Side-chain replacements in a nanobody against an acylphosphatase

The surface covered by this nanobody was mostly a set of strands and their adjoining loops on an acylphosphatase from Hyphomicrobiales, with charged and hydrophobic side chains lying close together. All structures and effects described here came from prediction rather than measurement, and real binding may differ.

Target sequence: MSVDLFAFHVRITGKVQGVSYRAWTRDEAVQLGLTGWVRNEGDGSVSALIVGTSKSTSAMLERLWDGPSGSKVRAVDPQAIILDRALDGFVIADTV

Starting nanobody: QVQLVESGGGLVQSGDSLRLSCTASGRTFSELIMGWYRQAPGKRRELVADIFSNGRAYYADSVKGRFTISRDNTKDTVYLQMNSLKPEDTAVYYCNADDFRELKNYWGKGTQVTVSS

The two are predicted to dock like this:
Amino acid sequence: MSVDLFAFHVRITGKVQGVSYRAWTRDEAVQLGLTGWVRNEGDGSVSALIVGTSKSTSAMLERLWDGPSGSKVRAVDPQAIILDRALDGFVIADTV
Amino acid sequence: QVQLVESGGGLVQSGDSLRLSCTASGRTFSELIMGWYRQAPGKRRELVADIFSNGRAYYADSVKGRFTISRDNTKDTVYLQMNSLKPEDTAVYYCNADDFRELKNYWGKGTQVTVSS
Repeated sequence: MSVDLFAFHVRITGKVQGVSYRAWTRDEAVQLGLTGWVRNEGDGSVSALIVGTSKSTSAMLERLWDGPSGSKVRAVDPQAIILDRALDGFVIADTV
Repeated sequence: QVQLVESGGGLVQSGDSLRLSCTASGRTFSELIMGWYRQAPGKRRELVADIFSNGRAYYADSVKGRFTISRDNTKDTVYLQMNSLKPEDTAVYYCNADDFRELKNYWGKGTQVTVSS
């Protein structure tokens, strides 16, 4: 079965660490049926990989601007990625 | 497995330039986000810049306008051109290969950059 897969590597900047942004991101992604991951970066930004349908990934890119209470998103920078299959689940990953 | 070898570090004076190089082996280079991180004594390792295979680059705010990341996919090499160096740029600089599809990262051993005033 072929499925149109859309995938984006996303860099999120602003006040996004220490405010539960990763947990919020995972919860939103699960609601939208997305797979991938989210992690903190060493410069204070957050990165994510989101994988799913065109509708779900587009919705997620819009939601990432919102964030949880206490966050303040300055930028959401997506980069389209080619994937040939969905990932397993949506996980919070450790900072590199 | 990916192995990374950095070069180009050294001791320079404030205002000088240096160019770091990192050569990757063991995996398809074009599938990786290549990047540079740095760690000063007593500080966390921080992202300096990274670059996708298509050339799209990201820079930490502290280095924007001074540093330029580039990559040569035919030589499996990533570069960091560091201009207008400041003492606060003093750190060990690490090459990173981010296999973001597998959520795995590979690191070089690091190269020291020391900027004297």

Numbering runs sequentially along each chain, without an antibody scheme. In the starting model, the nanobody's CDR2 lay against target H9, R11, D43, Q79 and I81. CDR3 reached over target W37, R39, L83 and A93, while framework Y37 and W107 packed against target V96. Each mutant was made from, and compared with, the best design up to that point, which I call the working design.

The first mutant was S to T at position 53 in CDR2, where the serine had no steady contact with the target. Computed against the working design, it was strongly negative for binding. No reliable binding pose emerged, and the contacts did not explain why one added methyl group cost so much.

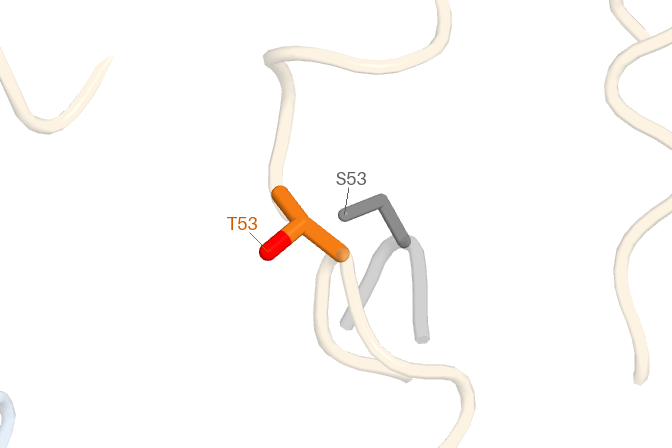
S to T at position 53, laid onto the earlier pose with no target residue near enough to draw; close-ups show old side chains in gray, new ones in orange and target residues in blue. Throughout, dashed lines are the polar contacts of just the one model drawn; the text follows the consensus of the predictions, so the two can differ.

Next came I to Y at position 33 in CDR1, with F to W at position 100 and L to E at position 103 in CDR3. I33 had touched target H9, and L103 had rested on target W37 and A93. F100 had packed against target H9, L49 and I81, with a backbone hydrogen bond to target W37. The modeling suggested that the trio greatly loosened binding. The complex had no dependable arrangement. Two larger rings and a charge on a hydrophobic patch were all plausible causes, but could not be separated.

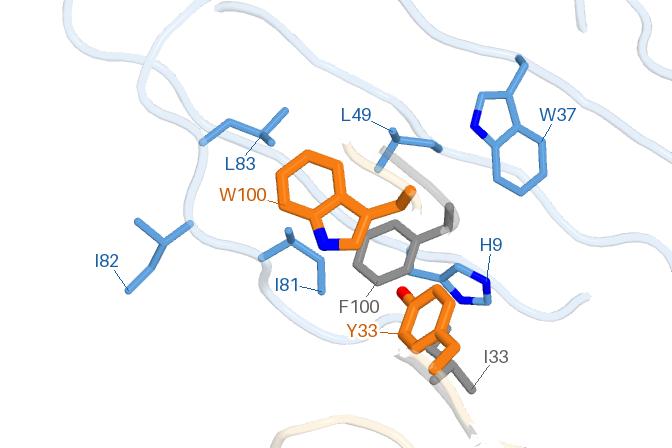
F to W at position 100 and I to Y at position 33, laid onto the earlier pose near target H9, W37, L49 and I81.

F to V at position 100 was then tried alone, removing the ring that sat among target H9, L49 and I81. The change was predicted to hurt binding. The nanobody could not be placed with confidence, perhaps because a short, branched valine could not span that patch.

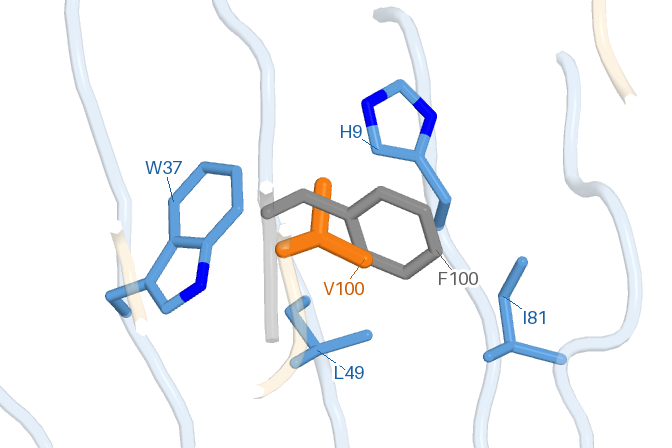
F to V at position 100, with target H9, W37, L49 and I81.

A CDR2 mutant combined D to S at position 50, F to G at position 52 and Y to V at position 58. D50 had formed a salt bridge with target R11, and F52 had covered target H9, Q79 and I81. Y58 had lain against target R11 and hydrogen bonded to target D43. Introducing all three was expected to lower binding sharply. No trustworthy pose remained. Losing a charge pair and two rings at once probably stripped too much from this side of the interface.

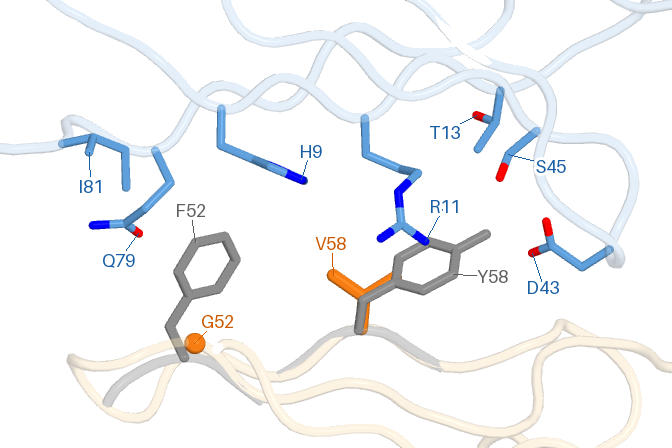
Y to V at position 58 and F to G at position 52, laid onto the earlier pose near target H9, R11, D43, Q79 and I81.

F to H at position 100 put a different ring in place of the one touching target H9, L49 and I81. Its predicted effect on binding was strongly negative. The pose was uncertain. Histidine is smaller and more polar than phenylalanine, which likely made it a poor partner for the target's leucine and isoleucine.

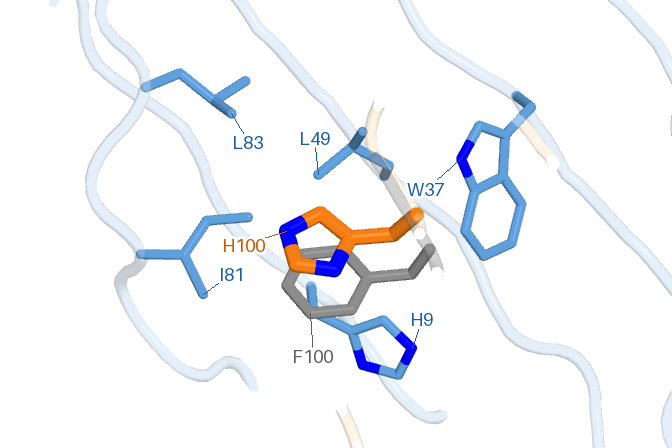
F to H at position 100, with target H9, W37, L49, I81 and L83.

L to F at position 103 enlarged the side chain resting on target W37 and A93. The predicted call was much reduced binding. With no convincing complex to inspect, I could only infer that a rigid ring fitted this spot less well than leucine.

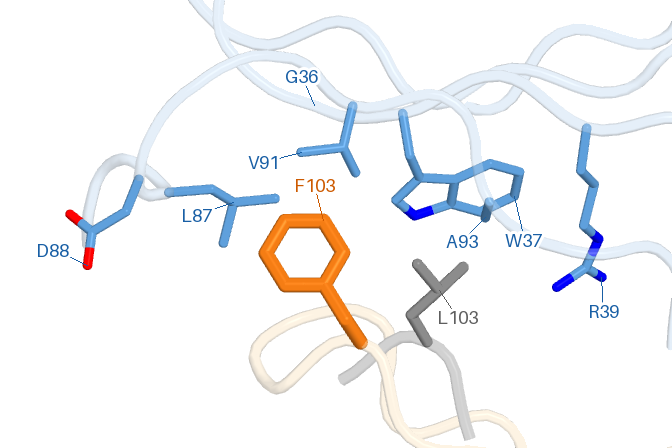
L to F at position 103, with target W37, R39, L87 and A93.

Another mutant carried L to I at position 32 in CDR1, plus D to R at position 98 and N to Q at position 105 in CDR3. L32 had no lasting target contact, D98 had made a salt bridge with target R39, and N105 had touched target V96. Computed against the working design, the set was heavily negative for binding. It gave no settled pose. Facing the target's arginine with another arginine was the obvious suspect, though that replacement was never tested alone.

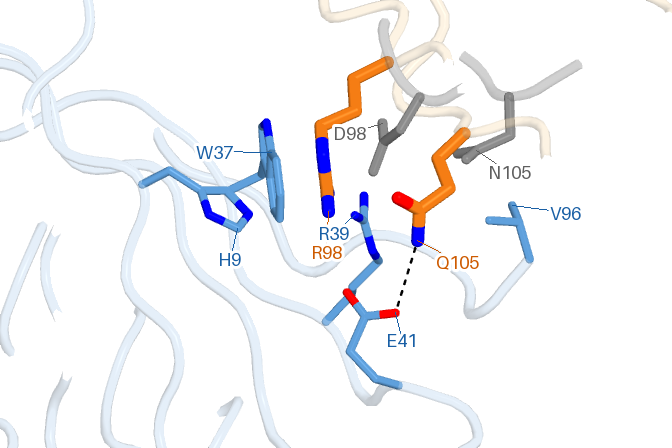
N to Q at position 105 and D to R at position 98, with target R39, E41 and V96.

R to S at position 56 shortened a CDR2 residue that had hydrogen bonded to target Q79. The modeled complex suggested looser binding. Serine still made a hydrogen bond to target Q79, so that bond did not account for the drop. The arginine's reach or its positive charge near target D77 may have mattered.

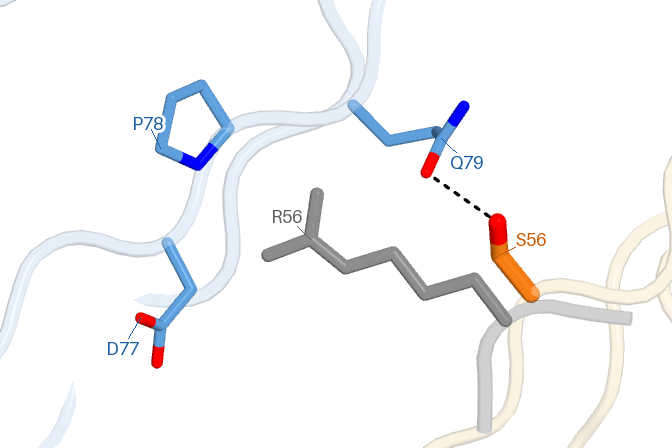
R to S at position 56, with target D77, P78 and Q79.

The next mutant joined F to L at position 52 and Y to H at position 59 in CDR2 with R to K at position 101 in CDR3. F52 had packed against target H9, Q79 and I81, while Y59 had no regular partner. R101 had touched target L83 and hydrogen bonded to the backbone of target I82. This change was predicted to help binding greatly, and all three replacements entered the working design.

L52 now rested on target Q79, and H59 just grazed target D43. K101 kept both of the arginine's contacts and added packing against target I81. Elsewhere, nanobody L47 met target G42 and nanobody R56 formed a salt bridge with target D77, although nanobody D50 came close to the like-charged target E41. CDR2 seemed to have settled differently, but no single replacement could be credited.

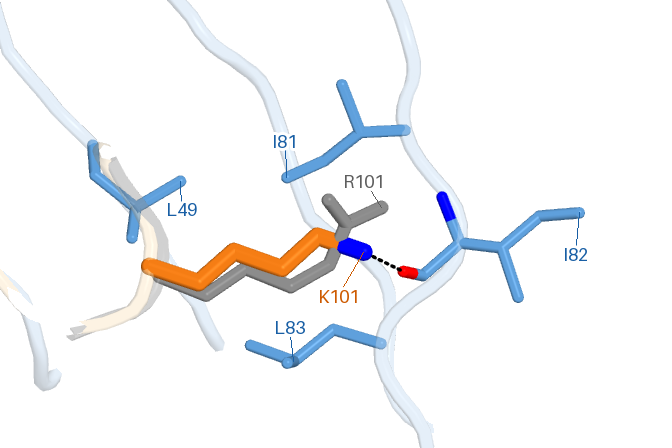
R to K at position 101, with target L49, I81, I82 and L83.

On that background came L to Q at position 52, Y to W at position 58 and K to V at position 101. L52 had touched target Q79, and Y58 had packed on target R11 while hydrogen bonding to target D77. K101 had contacted target I81, L83 and the I82 backbone. Introducing these was expected to lower binding substantially. Q52 only brushed target H9, Q79 and I81, and V101 only brushed target L83, R85 and L87. W58 packed against target R11 and D43 but lacked the bond to D77. Contacts had thinned in both loops, leaving the main cause open.

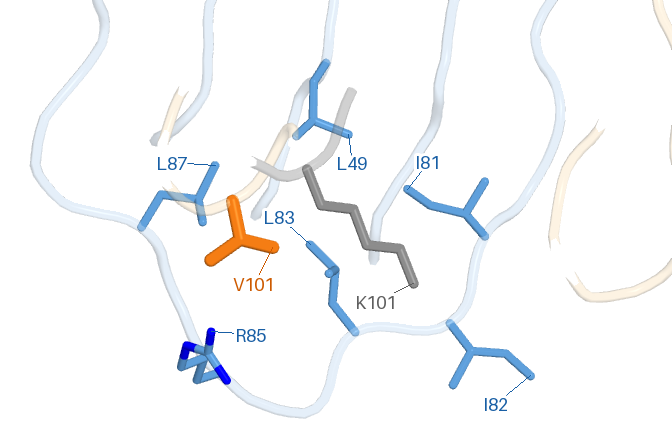
K to V at position 101, with target I81, I82, L83, R85 and L87.

F to L at position 100 replaced a ring that by then packed against target H9, W37 and I81. The computed effect on binding was strongly negative. Again there was no reliable pose. Hydrophobicity alone apparently fell short here, and the size and flat shape of phenylalanine probably counted too.

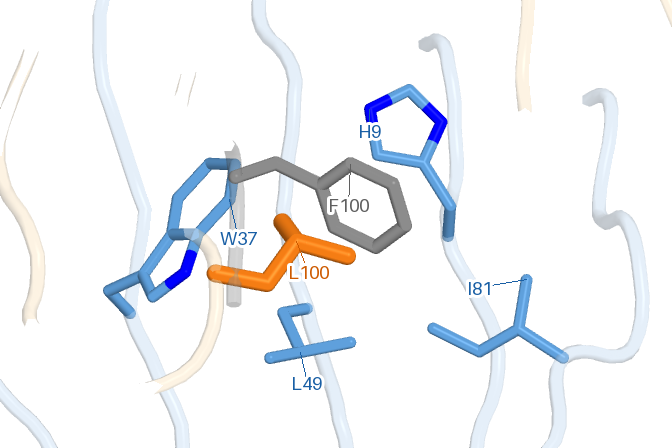
F to L at position 100, with target H9, W37, L49 and I81.

R to L at position 56 changed the residue that lay against target D77 and formed a salt bridge with it. The prediction was a large reduction in binding. Leucine packed on target Q79 instead, while nanobody Y58 lost its bond to target D77 and nanobody F100 lost contact with target H9. As with serine, the result suggested that a long, positive side chain suited this edge of the site.

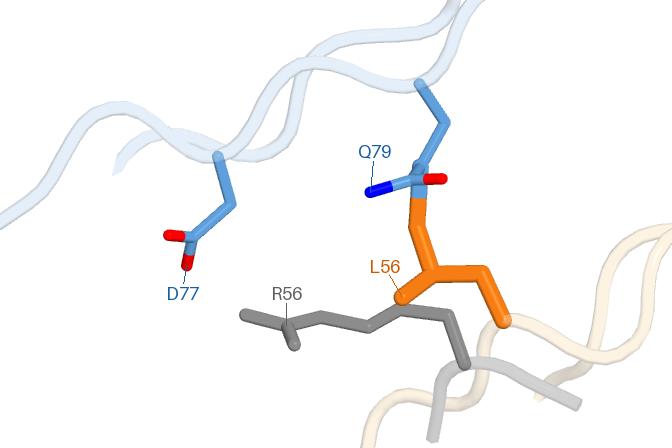
R to L at position 56, with target D77 and Q79.

S to T at position 53 was then repeated on the current working design, where the serine still had no steady partner. Computed against that design, it was positive for binding and was kept. T53 formed a hydrogen bond with target Q79. The same replacement had fared badly at the start, so the intervening changes, perhaps the smaller neighbor at position 52, may have let it reach the target.

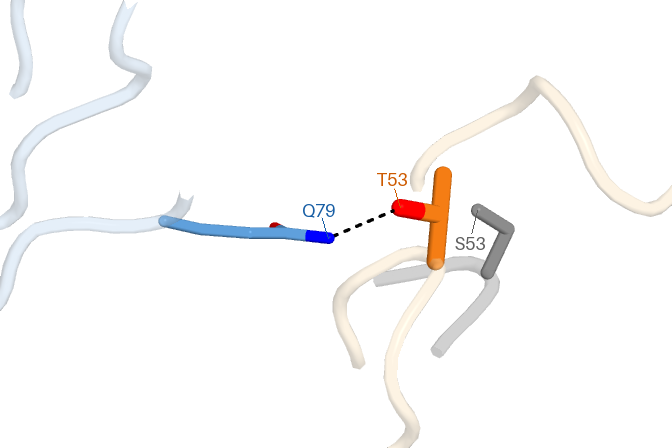
S to T at position 53, with target Q79.

K to V at position 101 was next made alone. The lysine had packed on target L83 and hydrogen bonded to the backbone of target I82. The modeled complex suggested tighter binding, and the valine was carried forward. It kept the L83 contact and gave up the hydrogen bond. A compact hydrophobic group may have suited that leucine better than a flexible, charged one. This also hinted that the earlier triple containing V101 had suffered from its other replacements, although the background had since changed.

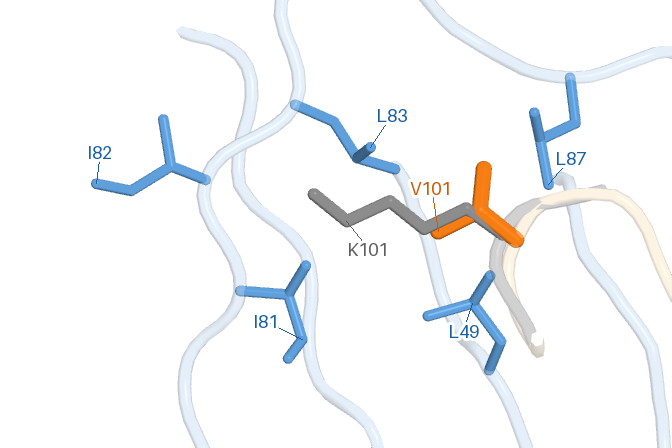
K to V at position 101, with target I81, I82, L83 and L87.

L to F at position 52 restored the original residue where the leucine now touched target H9. The change was predicted to hurt binding. The ring reached target H9, Q79 and I81, but nanobody T53 lost its hydrogen bond to Q79, and nanobody N54 switched from packing on Q79 to hydrogen bonding with it. The larger side chain probably disturbed its neighbors' fit despite touching more of the target itself.

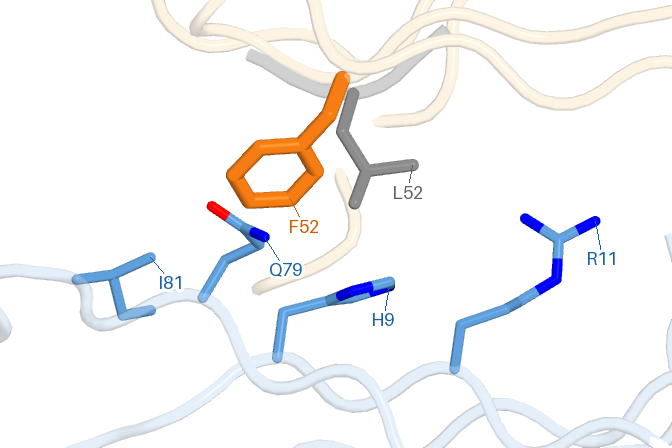
L to F at position 52, with target H9, R11, Q79 and I81.

Then came R to M at position 56, Y to R at position 58 and E to W at position 102 in CDR3. By this stage R56 only skimmed target D77 and P78, and E102 only skimmed target R85. Y58 still packed on target R11 and bonded to target D77. Introducing the three was expected to lower binding.

M56 had no consistent contact, while W102 packed against target R85 and L87. R58 made salt bridges with target E41 and D43 and a hydrogen bond to target S45, but sat against the like-charged target R11. Nanobody F100 gained packing on target W37, and nanobody I33 lost target H9. Repulsion from R11 and the lost D77 bond may have outweighed the gains, though the three effects were not separable.

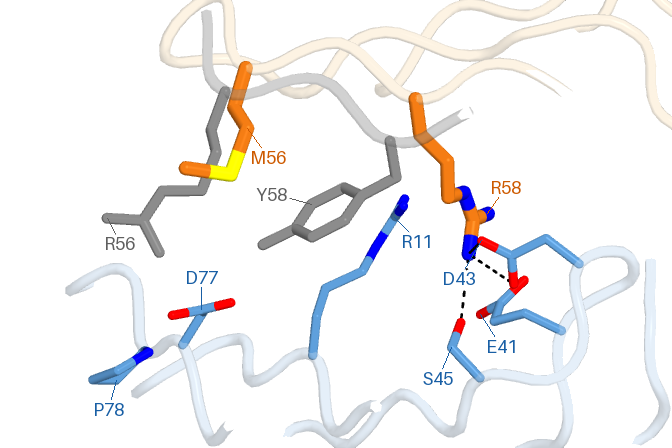
Y to R at position 58 and R to M at position 56, with target R11, E41, D43, S45 and D77.

A further mutant combined N to L at position 54 in CDR2, F to L at position 100 and L to F at position 103. N54 had rested on target Q79, F100 on target H9 and I81, and L103 on target W37 and A93. The predicted effect on binding was strongly negative. No credible pose was found. Both CDR3 replacements had already done poorly alone, so this said little about position 54.

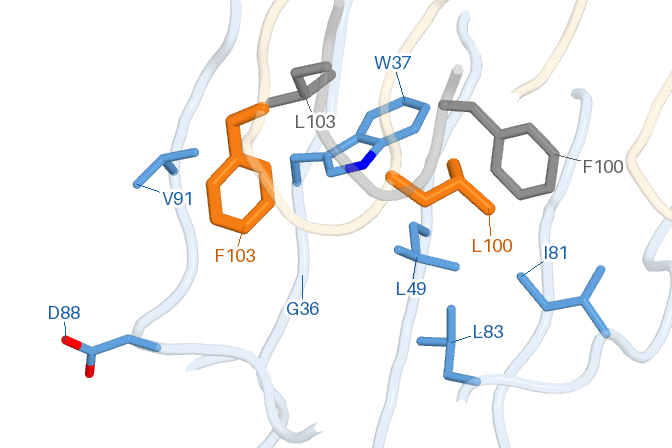
F to L at position 100 and L to F at position 103, with target W37, L49, I81 and L83.

The best design overall therefore carried F to L at position 52, S to T at position 53, Y to H at position 59 and R to V at position 101, the last by way of lysine. It was predicted to bind far better than the start, with a confidently modeled interface.

Final nanobody: QVQLVESGGGLVQSGDSLRLSCTASGRTFSELIMGWYRQAPGKRRELVADILTNGRAYHADSVKGRFTISRDNTKDTVYLQMNSLKPEDTAVYYCNADDFVELKNYWGKGTQVTVSS

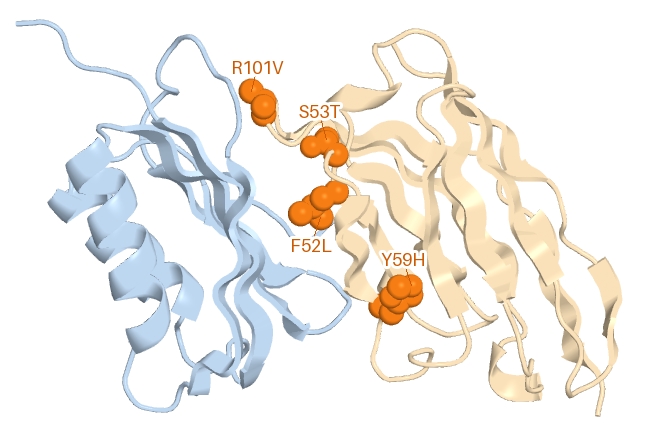
The final complex, with the target in pale blue, the nanobody in pale orange and side chains that differ from the start as orange spheres.

For this target, the predictions favored a hydrophobic core in CDR3: phenylalanine at 100 against target H9 and I81, leucine at 103 against target W37 and A93, and a compact valine at 101 against target L83. In CDR2 they favored leucine at 52 together with threonine at 53 bonding to target Q79, along with arginine at 56 near target D77. Tyrosine at 58 packed on target R11 and bonded to target D77, and aspartates at 50 and 98 paired with target R11 and R39, though these three were only ever replaced in combinations. Nanobody I33 on target H9, L47 on target G42 and D43, and Y37, N105 and W107 around target V96 completed the footprint.

The predictions argued against valine, leucine or histidine at 100, phenylalanine at 103, serine or leucine at 56, and phenylalanine at 52 once T53 was present. More tentatively, they disfavored positive charges facing the target's arginines. They also favored judging each replacement in its current background, since T53 gave opposite results in two designs and extra contacts did not always mean better predicted binding.